# Reading a nanobody interface on a PemK/MazF-family toxin

The surface at issue is a mixed one. A proline-rich stretch gives it firm, greasy ground, a neighboring strand adds positive charge and an exposed aromatic ring, and a helix along one edge brings acidic residues. The target is a type II toxin-antitoxin system toxin of the PemK/MazF family, from Hymenobacter sp. CCM 8763. The binder is a nanobody, which covers this patch mainly with its CDR3 loop.

Both the structures and the verdicts below are computed: a model scores predicted interfaces, and nothing here has been measured.

Target sequence: MVVGTLVRSPVPDTTPPKFKFWVIIGFADEGAEMGVVYLNTQPNAFIQRNPVLAALQMPVRHDARNLVDYDCYADCTELKRKSTAAIQQQLADEPAFVRGILEPAELAVLQAALRTSPKISPRDKKRFGIW

Starting nanobody: QVQLQESGGGLVQAGSSLRLACAATGSVSRIYSMGWYRQAPGKQRGMVAIILNDGETEYADSVKGRFTISRDNAKNTVYLQMNSLKPEDTATYYCHALGVDPRARGDNDNNYWGQGTQVTVSS

Backbone model:
Amino acid sequence: MVVGTLVRSPVPDTTPPKFKFWVIIGFADEGAEMGVVYLNTQPNAFIQRNPVLAALQMPVRHDARNLVDYDCYADCTELKRKSTAAIQQQLADEPAFVRGILEPAELAVLQAALRTSPKISPRDKKRFGIW
Amino acid sequence: QVQLQESGGGLVQAGSSLRLACAATGSVSRIYSMGWYRQAPGKQRGMVAIILNDGETEYADSVKGRFTISRDNAKNTVYLQMNSLKPEDTATYYCHALGVDPRARGDNDNNYWGQGTQVTVSS
């Protein structure tokens, strides 16, 4: 798994658990932990009413690569953390969850947006290489 | 397509126990999670208990130590054992399941909800 990998998998940290598209942004702790960004079909109403948070919703367009099934927005207000070992096992069990890899320029747009987020601590930005 | 059928609700006295069951039927291939959610009048639906396919569980703080979720994988059924029931546990209890079909599209695909079962706890 590399930075820029786009995955669609169940995630346990929504209520209820649901399928989400997400992108690997970086690794920390010698690769034991990964930082990821979740994608949504539309930003929620709270985000859309807050200009700072709305500016951090970065388009990920559907195209011939089929990385996503429809146009999405990467929510660059937050960086979610996942165990690399747990994700490696999940993807070994379900290889079809991997959709592909973002181009370097696309990844850089997400990383730049994450770098400016007021909801991500400077420590986490440094740990995951988006500082 | 998956259908969820809840059972086991009813009217009981405070301090009593109930056991809810939720059976998944239909095109059930693999299920990532099943769980129980409840909604009282005038309140939003809230999580009660979740069990993941690896057996890991999570509970709302208000039910920890009193409620136990369990799963019978052979029957695609989850149970909620509710002990020491309190009037504040009164709600409609909904079963939820998330499937793992990678061809599912949209946020609502792979999400299955039951019709709900009423639990009423009198003081």

Residues are numbered sequentially along each chain. In the starting model, the binder's Arg30 pairs with the target's Glu94, Tyr32 sits on Pro10, and Leu98 rests among Pro10, Pro17, Lys18 and Phe19. Each step makes substitutions in the parent, meaning the best design so far.

## 1. Tyr32 to Asp, Gly106 to Asn

Can the binder swap an aromatic ring for a charge in CDR1 while adding a polar side chain in CDR3? In the parent, Tyr32 packs against the target's Pro10, and Gly106 makes only slight contact with Arg8 and Tyr70.

The pair is predicted to be deleterious, and the parent stays. The model offers no reliable placement for either new residue. A plausible reason is that Asp32, small and charged, cannot replace the tyrosine ring against a proline.

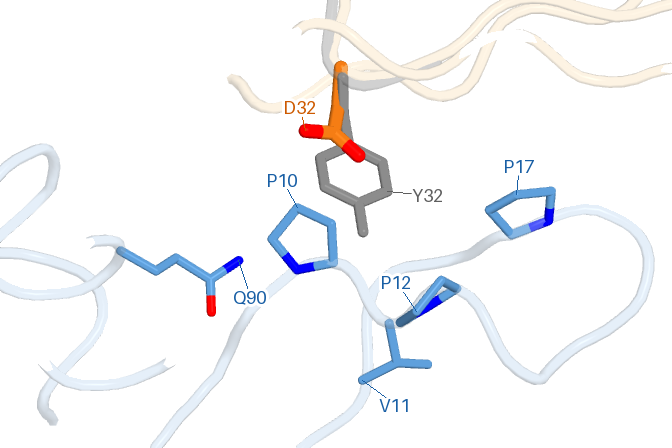
Tyr32 to Asp, with the variant laid onto the earlier pose (old side chain gray, new one orange, target residues blue), near Pro10, Val11, Pro12, Pro17 and Gln90. Only one of the repeated predictions is pictured each time, with dashes for its possible hydrogen bonds; the discussion ignores those that don't recur across predictions.

## 2. Val100 to Ile, Asp101 to Ile

What happens when the middle of CDR3 becomes greasier? Val100 lightly touches the target's Pro10, Phe19 and Phe97, while Asp101 only grazes Phe19.

The calculation favors this pair, and both substitutions carry forward. Ile100 now packs on Phe97, although Ile101 finds no lasting contact. Elsewhere, Tyr32 hydrogen-bonds to Gln90, and Arg103 to His62 and the backbone of Asp69, while Ile50 loses its packing on Pro17. The extra nonpolar bulk of Ile100 probably helps, but the two changes were not tested apart.

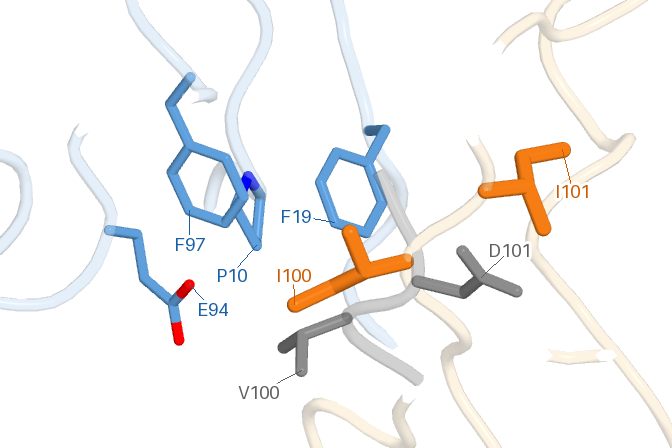
Val100 to Ile and Asp101 to Ile, with the target's Pro10, Phe19, Glu94 and Phe97.

## 3. Asn110 to Phe, Asn111 to Arg

Would a large ring and a positive charge serve better than two neighboring asparagines? Asn110 hydrogen-bonds to the target's Arg8 and packs on Phe19. Asn111 lies lightly against Pro16, Pro17 and Lys18.

This double substitution is predicted to be strongly deleterious, so the parent is kept. Neither new side chain is placed with confidence. One possible strain is charge, since Arg111 would bring a second positive group near Lys18.

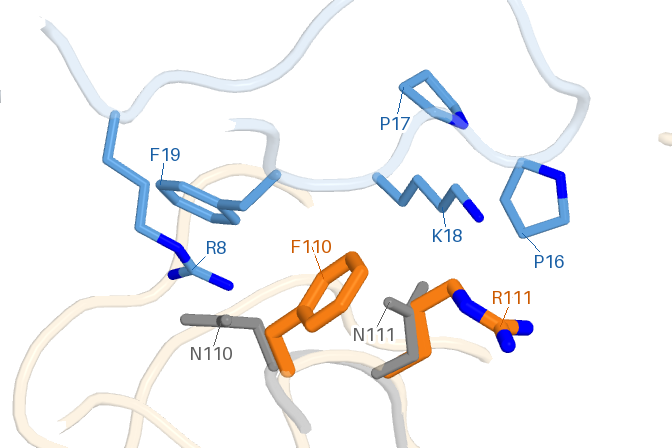
Asn110 to Phe and Asn111 to Arg, laid onto the earlier pose, near Arg8, Pro16, Pro17, Lys18 and Phe19.

## 4. Gly106 to Lys, Asn108 to Ile

Can longer side chains make more of two positions that hardly engage? Gly106 brushes the target's Arg8 and Tyr70, and Asn108 brushes Lys18.

Affinity is expected to fall sharply, and neither change is kept. With no dependable pose for the new residues, the contacts do not explain the size of the drop.

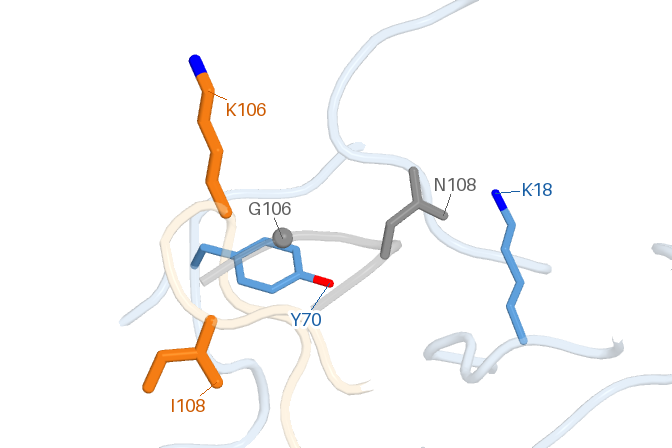
Gly106 to Lys and Asn108 to Ile, laid onto the earlier pose, with Lys18 and Tyr70.

## 5. Ile100 to Tyr, Ala104 to Tyr

Does CDR3 have room for two tyrosines? Ile100 packs on the target's Phe97, and Ala104 makes a hydrogen bond to Asp69 through its own backbone.

The calculation strongly disfavors the pair, leaving the parent unchanged. Again the new side chains have no trustworthy placement. Size is the likeliest problem, as tyrosine is bulkier than either residue it replaces.

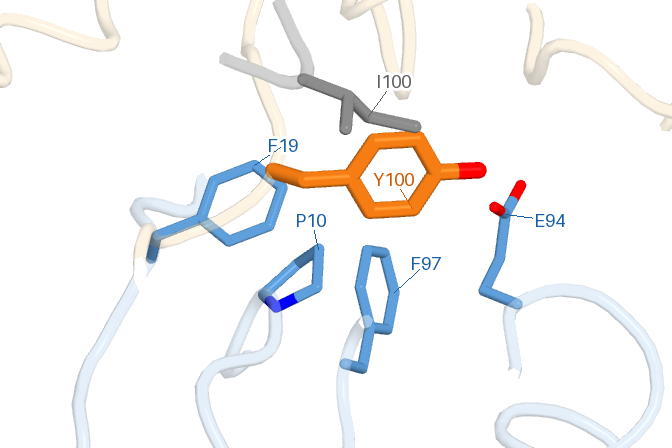
Ile100 to Tyr, laid onto the earlier pose, with Pro10, Phe19, Glu94 and Phe97.

## 6. Gly99 to Ile, Ala104 to Pro

What if position 104 takes a compact nonpolar residue instead, and Gly99 gains a side chain? Gly99 slightly touches the target's Phe19, while Ala104 still has its backbone hydrogen bond to Asp69.

This pair is predicted to be beneficial, and both substitutions join the parent. Pro104 packs on Arg8 and Asp69, whereas Ile99 has no steady contact. Asn111 also gains a hydrogen bond to the backbone of Pro17, while Arg103 gives up its contacts with His62 and Asp69. Proline's added nonpolar surface may contribute, though Ile99's share is unknown.

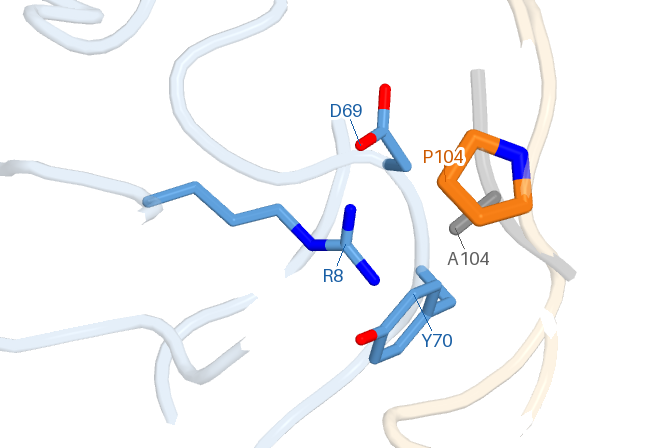
Ala104 to Pro, with the target's Arg8, Asp69 and Tyr70.

## 7. Arg105 to Met, Asp107 to Pro

How much does the charge at position 107 matter? Asp107 forms a salt bridge with the target's Lys20, packs on Lys18 and hydrogen-bonds to Tyr70. Arg105 only skims Tyr70.

The result is expected to reduce affinity greatly, so the parent stands. Met105 still skims Tyr70, and Pro107 packs on Thr41 and Tyr70. The likely cost is electrostatic: proline has no negative charge to offer Lys20.

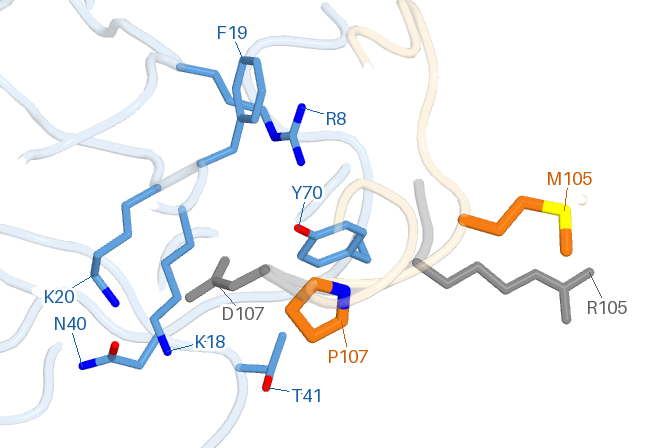
Arg105 to Met and Asp107 to Pro, with Arg8, Lys18, Phe19, Lys20, Asn40, Thr41 and Tyr70.

## 8. Arg105 to Pro, Asn110 to Gln

Is a slightly longer amide tolerated at 110, alongside proline at 105? Arg105 lightly touches the target's Tyr70. Asn110 hydrogen-bonds to Arg8 and packs on Phe19.

The pair is predicted to be very harmful, and it is dropped. Neither residue settles into a reliable pose. Gln110 keeps the polar amide, so lost polarity there is not an obvious cause, and the contacts leave the result unexplained.

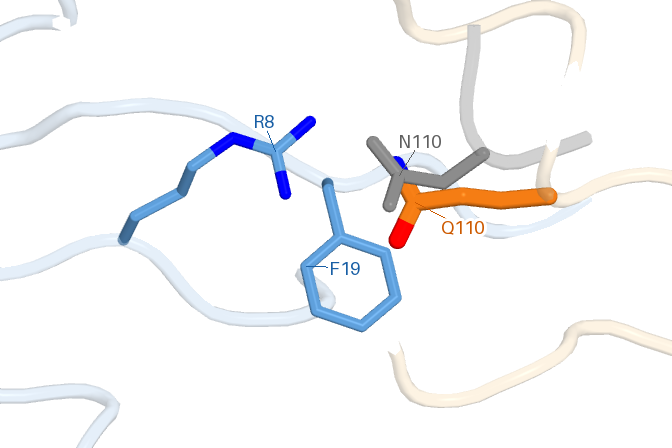
Asn110 to Gln, with the target's Arg8 and Phe19.

## 9. Pro104 to Ala, Gly106 to Asp

Does Pro104 still matter if its neighbor gains a negative charge? Pro104 packs on the target's Arg8 and Asp69, and Gly106 makes a backbone hydrogen bond to Arg8.

The calculation disfavors the change, and the parent is retained. Ala104 returns to a backbone hydrogen bond with Asp69, and Asp106 only grazes Arg8 and Tyr70. Asn111 loses its bond to the backbone of Pro17. Alanine's smaller nonpolar surface may account for part of the loss.

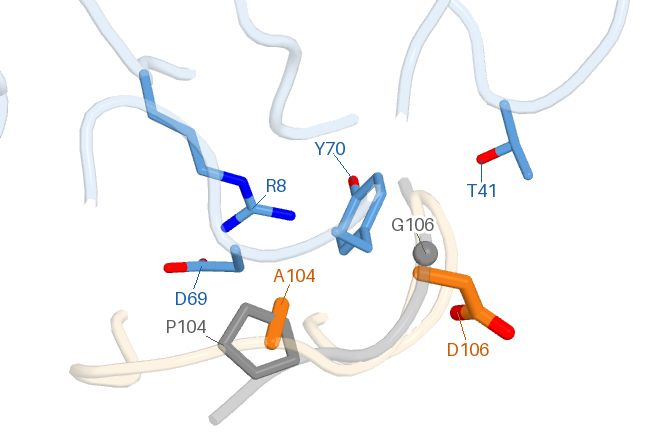
Pro104 to Ala and Gly106 to Asp, with Arg8, Thr41, Asp69 and Tyr70.

## 10. Pro104 to Thr, Asn111 to Glu

Could polar and charged groups do better at these two sites? Pro104 packs on the target's Arg8 and Asp69, while Asn111 hydrogen-bonds to the backbone of Pro17.

The pair is predicted to be deleterious, and neither change is adopted. The new contacts look attractive: Thr104 hydrogen-bonds to Asp69, and Glu111 forms a salt bridge with Lys18. Yet Asp107 loses its salt bridge with Lys20, which may offset the charge pair gained.

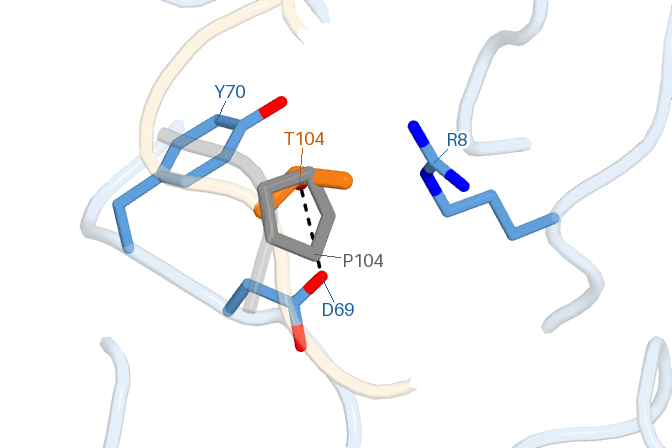
Pro104 to Thr, with the target's Arg8, Asp69 and Tyr70.

## 11. Asn110 to Gly, Asn111 to Gln

Are the side chains of this asparagine pair needed? Asn110 hydrogen-bonds to the target's Arg8 and packs on Phe19, and Asn111 bonds to the backbone of Pro17.

The answer is predicted to be neutral, and the parent remains as it was. Gly110 has no steady contact, and Gln111 lightly touches Pro17 and Lys18. Asp107 loses its salt bridge with Lys20, while Arg103 gains one with Asp69, so losses and gains in charge pairing may roughly cancel.

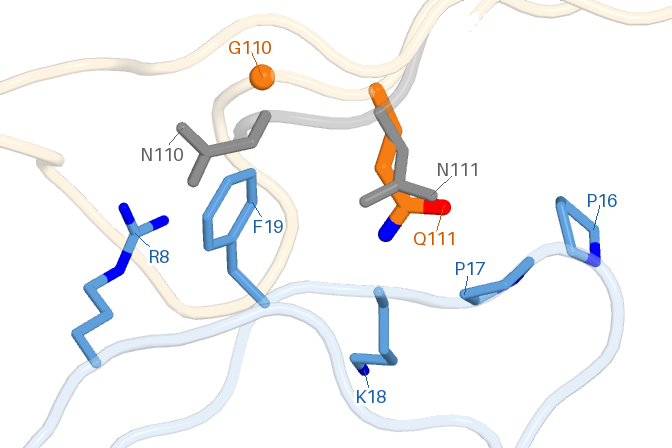
Asn110 to Gly and Asn111 to Gln, with Arg8, Pro16, Pro17, Lys18 and Phe19.

## 12. Gly106 to Arg, Asn110 to Gly

What if Gly110 is paired with a large positive residue at 106? In the parent, Gly106 has a backbone hydrogen bond to the target's Arg8, and Asn110 both bonds to Arg8 and packs on Phe19.

This combination is predicted to be helpful, and both substitutions carry forward. The new residues themselves do little: Arg106 barely meets Arg8, and Gly110 touches nothing steadily. The gains lie elsewhere, with Tyr32 packing on Val11, Ile50 on Pro17 and Leu52 on Pro12. That added nonpolar contact is a reasonable explanation.

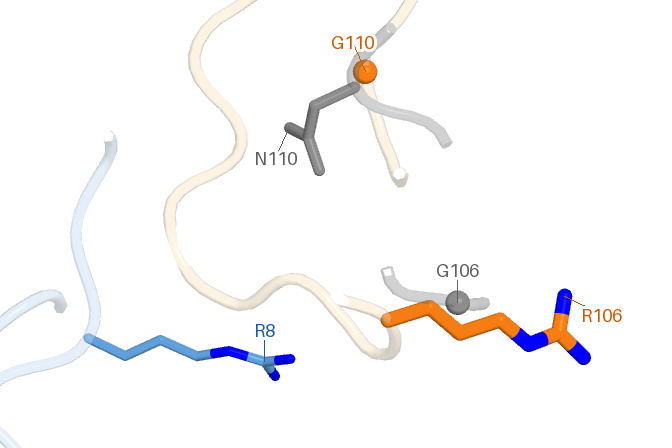
Gly106 to Arg and Asn110 to Gly, with the old binder laid onto the new pose, near the target's Arg8.

## 13. Arg30 to Trp, Leu52 to Pro

Can aromatic bulk replace charge in CDR1, with proline in CDR2? Arg30 packs on the target's Glu94 and forms a salt bridge with it. Leu52 packs on Pro12.

Affinity is expected to drop steeply, so the parent is unchanged. The binding pose shifts, and neither Trp30 nor Pro52 keeps a steady contact. Neutral tryptophan cannot supply the positive charge that pairs with Glu94, a likely part of the loss.

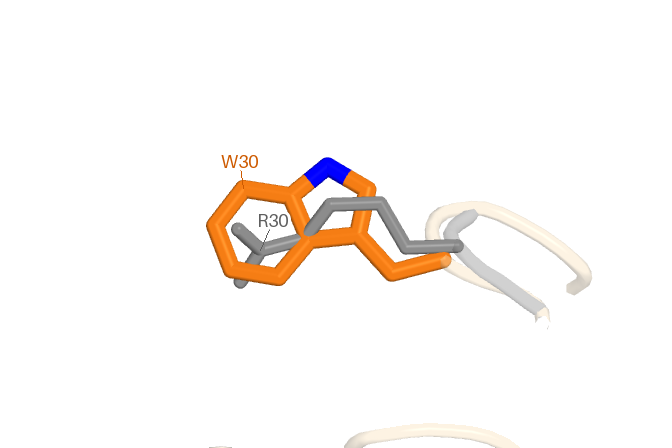
Arg30 to Trp, with the old binder laid onto the new pose and no target residue close enough to be drawn.

## 14. Arg30 to Thr, Tyr32 to Leu

Would smaller CDR1 side chains suffice? Arg30 holds its salt bridge with the target's Glu94, and Tyr32 packs on Pro10, Val11 and Pro17.

The calculation strongly disfavors this pair, and both original residues stay. The model cannot place the replacements reliably. Threonine lacks arginine's charge and leucine lacks tyrosine's ring, so either loss could contribute.

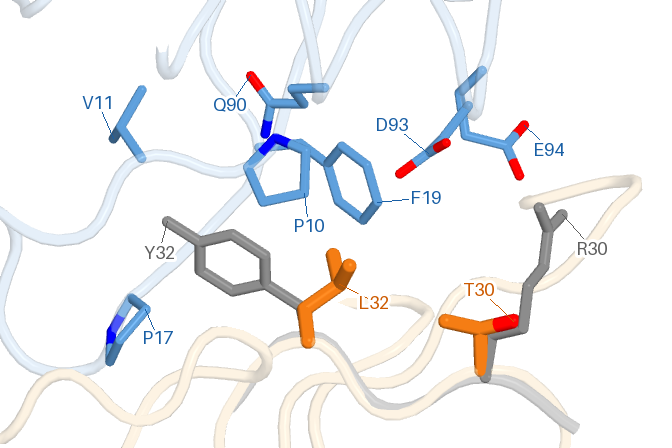
Arg30 to Thr and Tyr32 to Leu, laid onto the earlier pose, with Pro10, Val11, Pro17, Phe19, Gln90, Asp93 and Glu94.

## 15. Leu52 to Phe, Arg106 to Asp

Does an aromatic ring suit CDR2, and can position 106 reverse its charge? Leu52 packs on the target's Pro12, while Arg106 only brushes Arg8.

The pair is predicted to be beneficial and becomes part of the parent. Phe52 packs on both Pro12 and Pro17. Asp106 lightly touches Arg8, Phe19 and Tyr70, and Asp107 regains its salt bridge with Lys20. The broader aromatic surface at 52 is a likely contributor, though the substitutions were not separated.

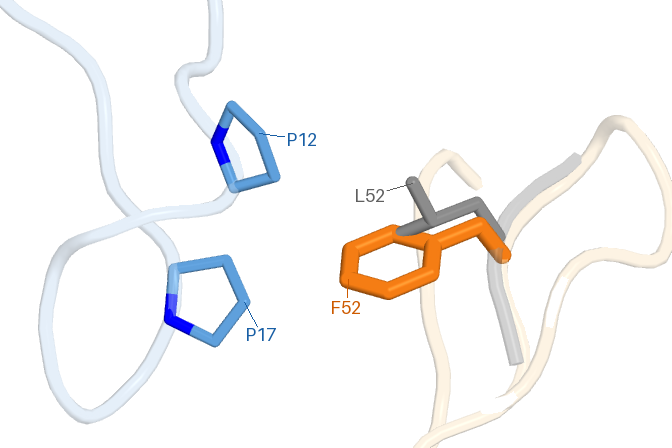
Leu52 to Phe, with the target's Pro12 and Pro17.

## 16. Pro104 to Glu, Asn108 to Asp

With basic residues nearby, do two more acids help? Pro104 packs on the target's Arg8 and Phe19 and has a backbone hydrogen bond to Arg8. Asn108 slightly touches Lys18.

The change is predicted to be severely deleterious, and it is set aside. Neither acid forms a steady contact, and Asp107 loses its salt bridge with Arg8. Losing proline's nonpolar packing is one plausible cost.

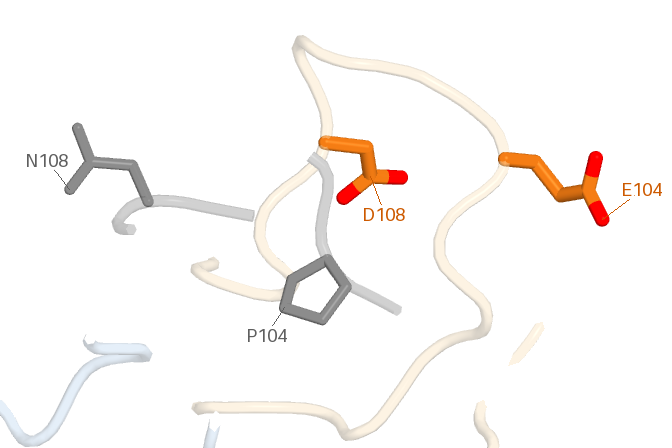
Pro104 to Glu and Asn108 to Asp, with the old binder laid onto the new pose and no target residue close enough to be drawn.

## 17. Arg30 to Val, Asp107 to Phe

Can greasy side chains stand in for charged ones at both ends of the interface? Arg30 pairs with the target's Glu94. Asp107 forms salt bridges with Arg8 and Lys20, and packs on Phe19.

The pair is expected to reduce affinity greatly, and the parent holds. Val30 has no steady contact, while Phe107 packs on Thr41. Neither can replace the lost charge pairing, which probably weighs heavily.

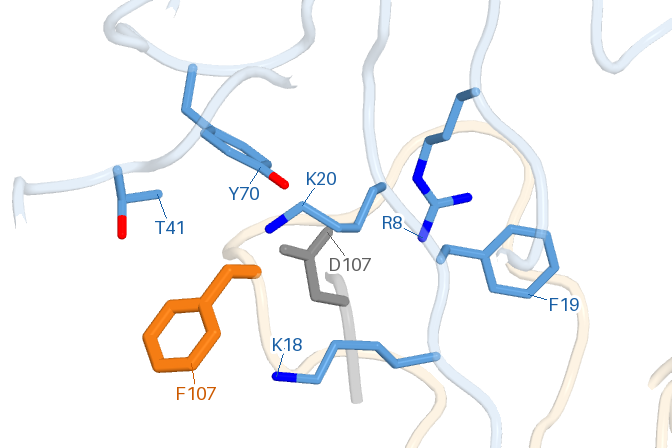
Asp107 to Phe, with Arg8, Lys18, Phe19, Lys20, Thr41 and Tyr70.

## The best design and what this target wants

The best design is the parent left by the fifteenth step, and it is predicted to be far better than the start. It carries Phe52, Ile99, Ile100, Ile101, Pro104, Asp106 and Gly110.

Best design: QVQLQESGGGLVQAGSSLRLACAATGSVSRIYSMGWYRQAPGKQRGMVAIIFNDGETEYADSVKGRFTISRDNAKNTVYLQMNSLKPEDTATYYCHALIIIPRPRDDNDGNYWGQGTQVTVSS

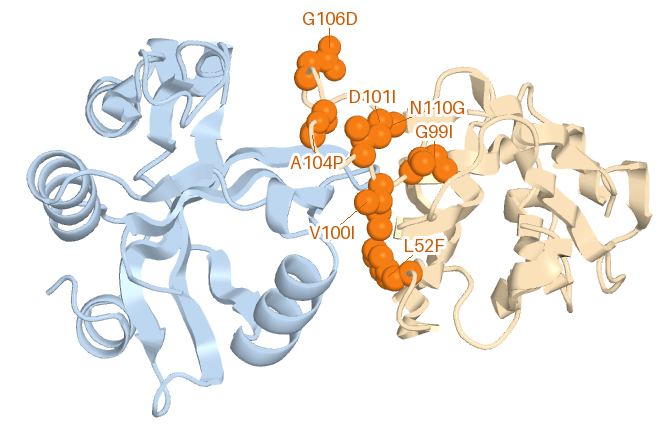
The whole complex, target pale blue and binder pale orange, with the side chains that differ from the start as orange spheres.

The predictions favor a binder that matches charge at the edges and lays nonpolar surface over the prolines. At position 30, a positive side chain suits Glu94; all three neutral replacements fared far worse, though always with a partner change. At 107, a negative one suits Arg8 and Lys20, and both uncharged replacements fared far worse.

Between them, Tyr32 and Phe52 offer aromatic surface to Pro10, Val11, Pro12 and Pro17. Leu98 and Ile50 add to this greasy contact, but neither was varied. Position 104 favors proline: alanine, threonine, tyrosine and glutamate all appeared in losing pairs. Isoleucine at 100 looks useful, while tyrosine there is doubtful.

Other positions teach less. Glycine at 110 is tolerated, whereas phenylalanine and glutamine came with large losses. Position 106 depends on context, since aspartate appears in both a losing and a winning pair. What the predictions advise against is removing the charges at 30 and 107, putting bulk or charge at 104, or assuming that a new polar contact will repay lost packing.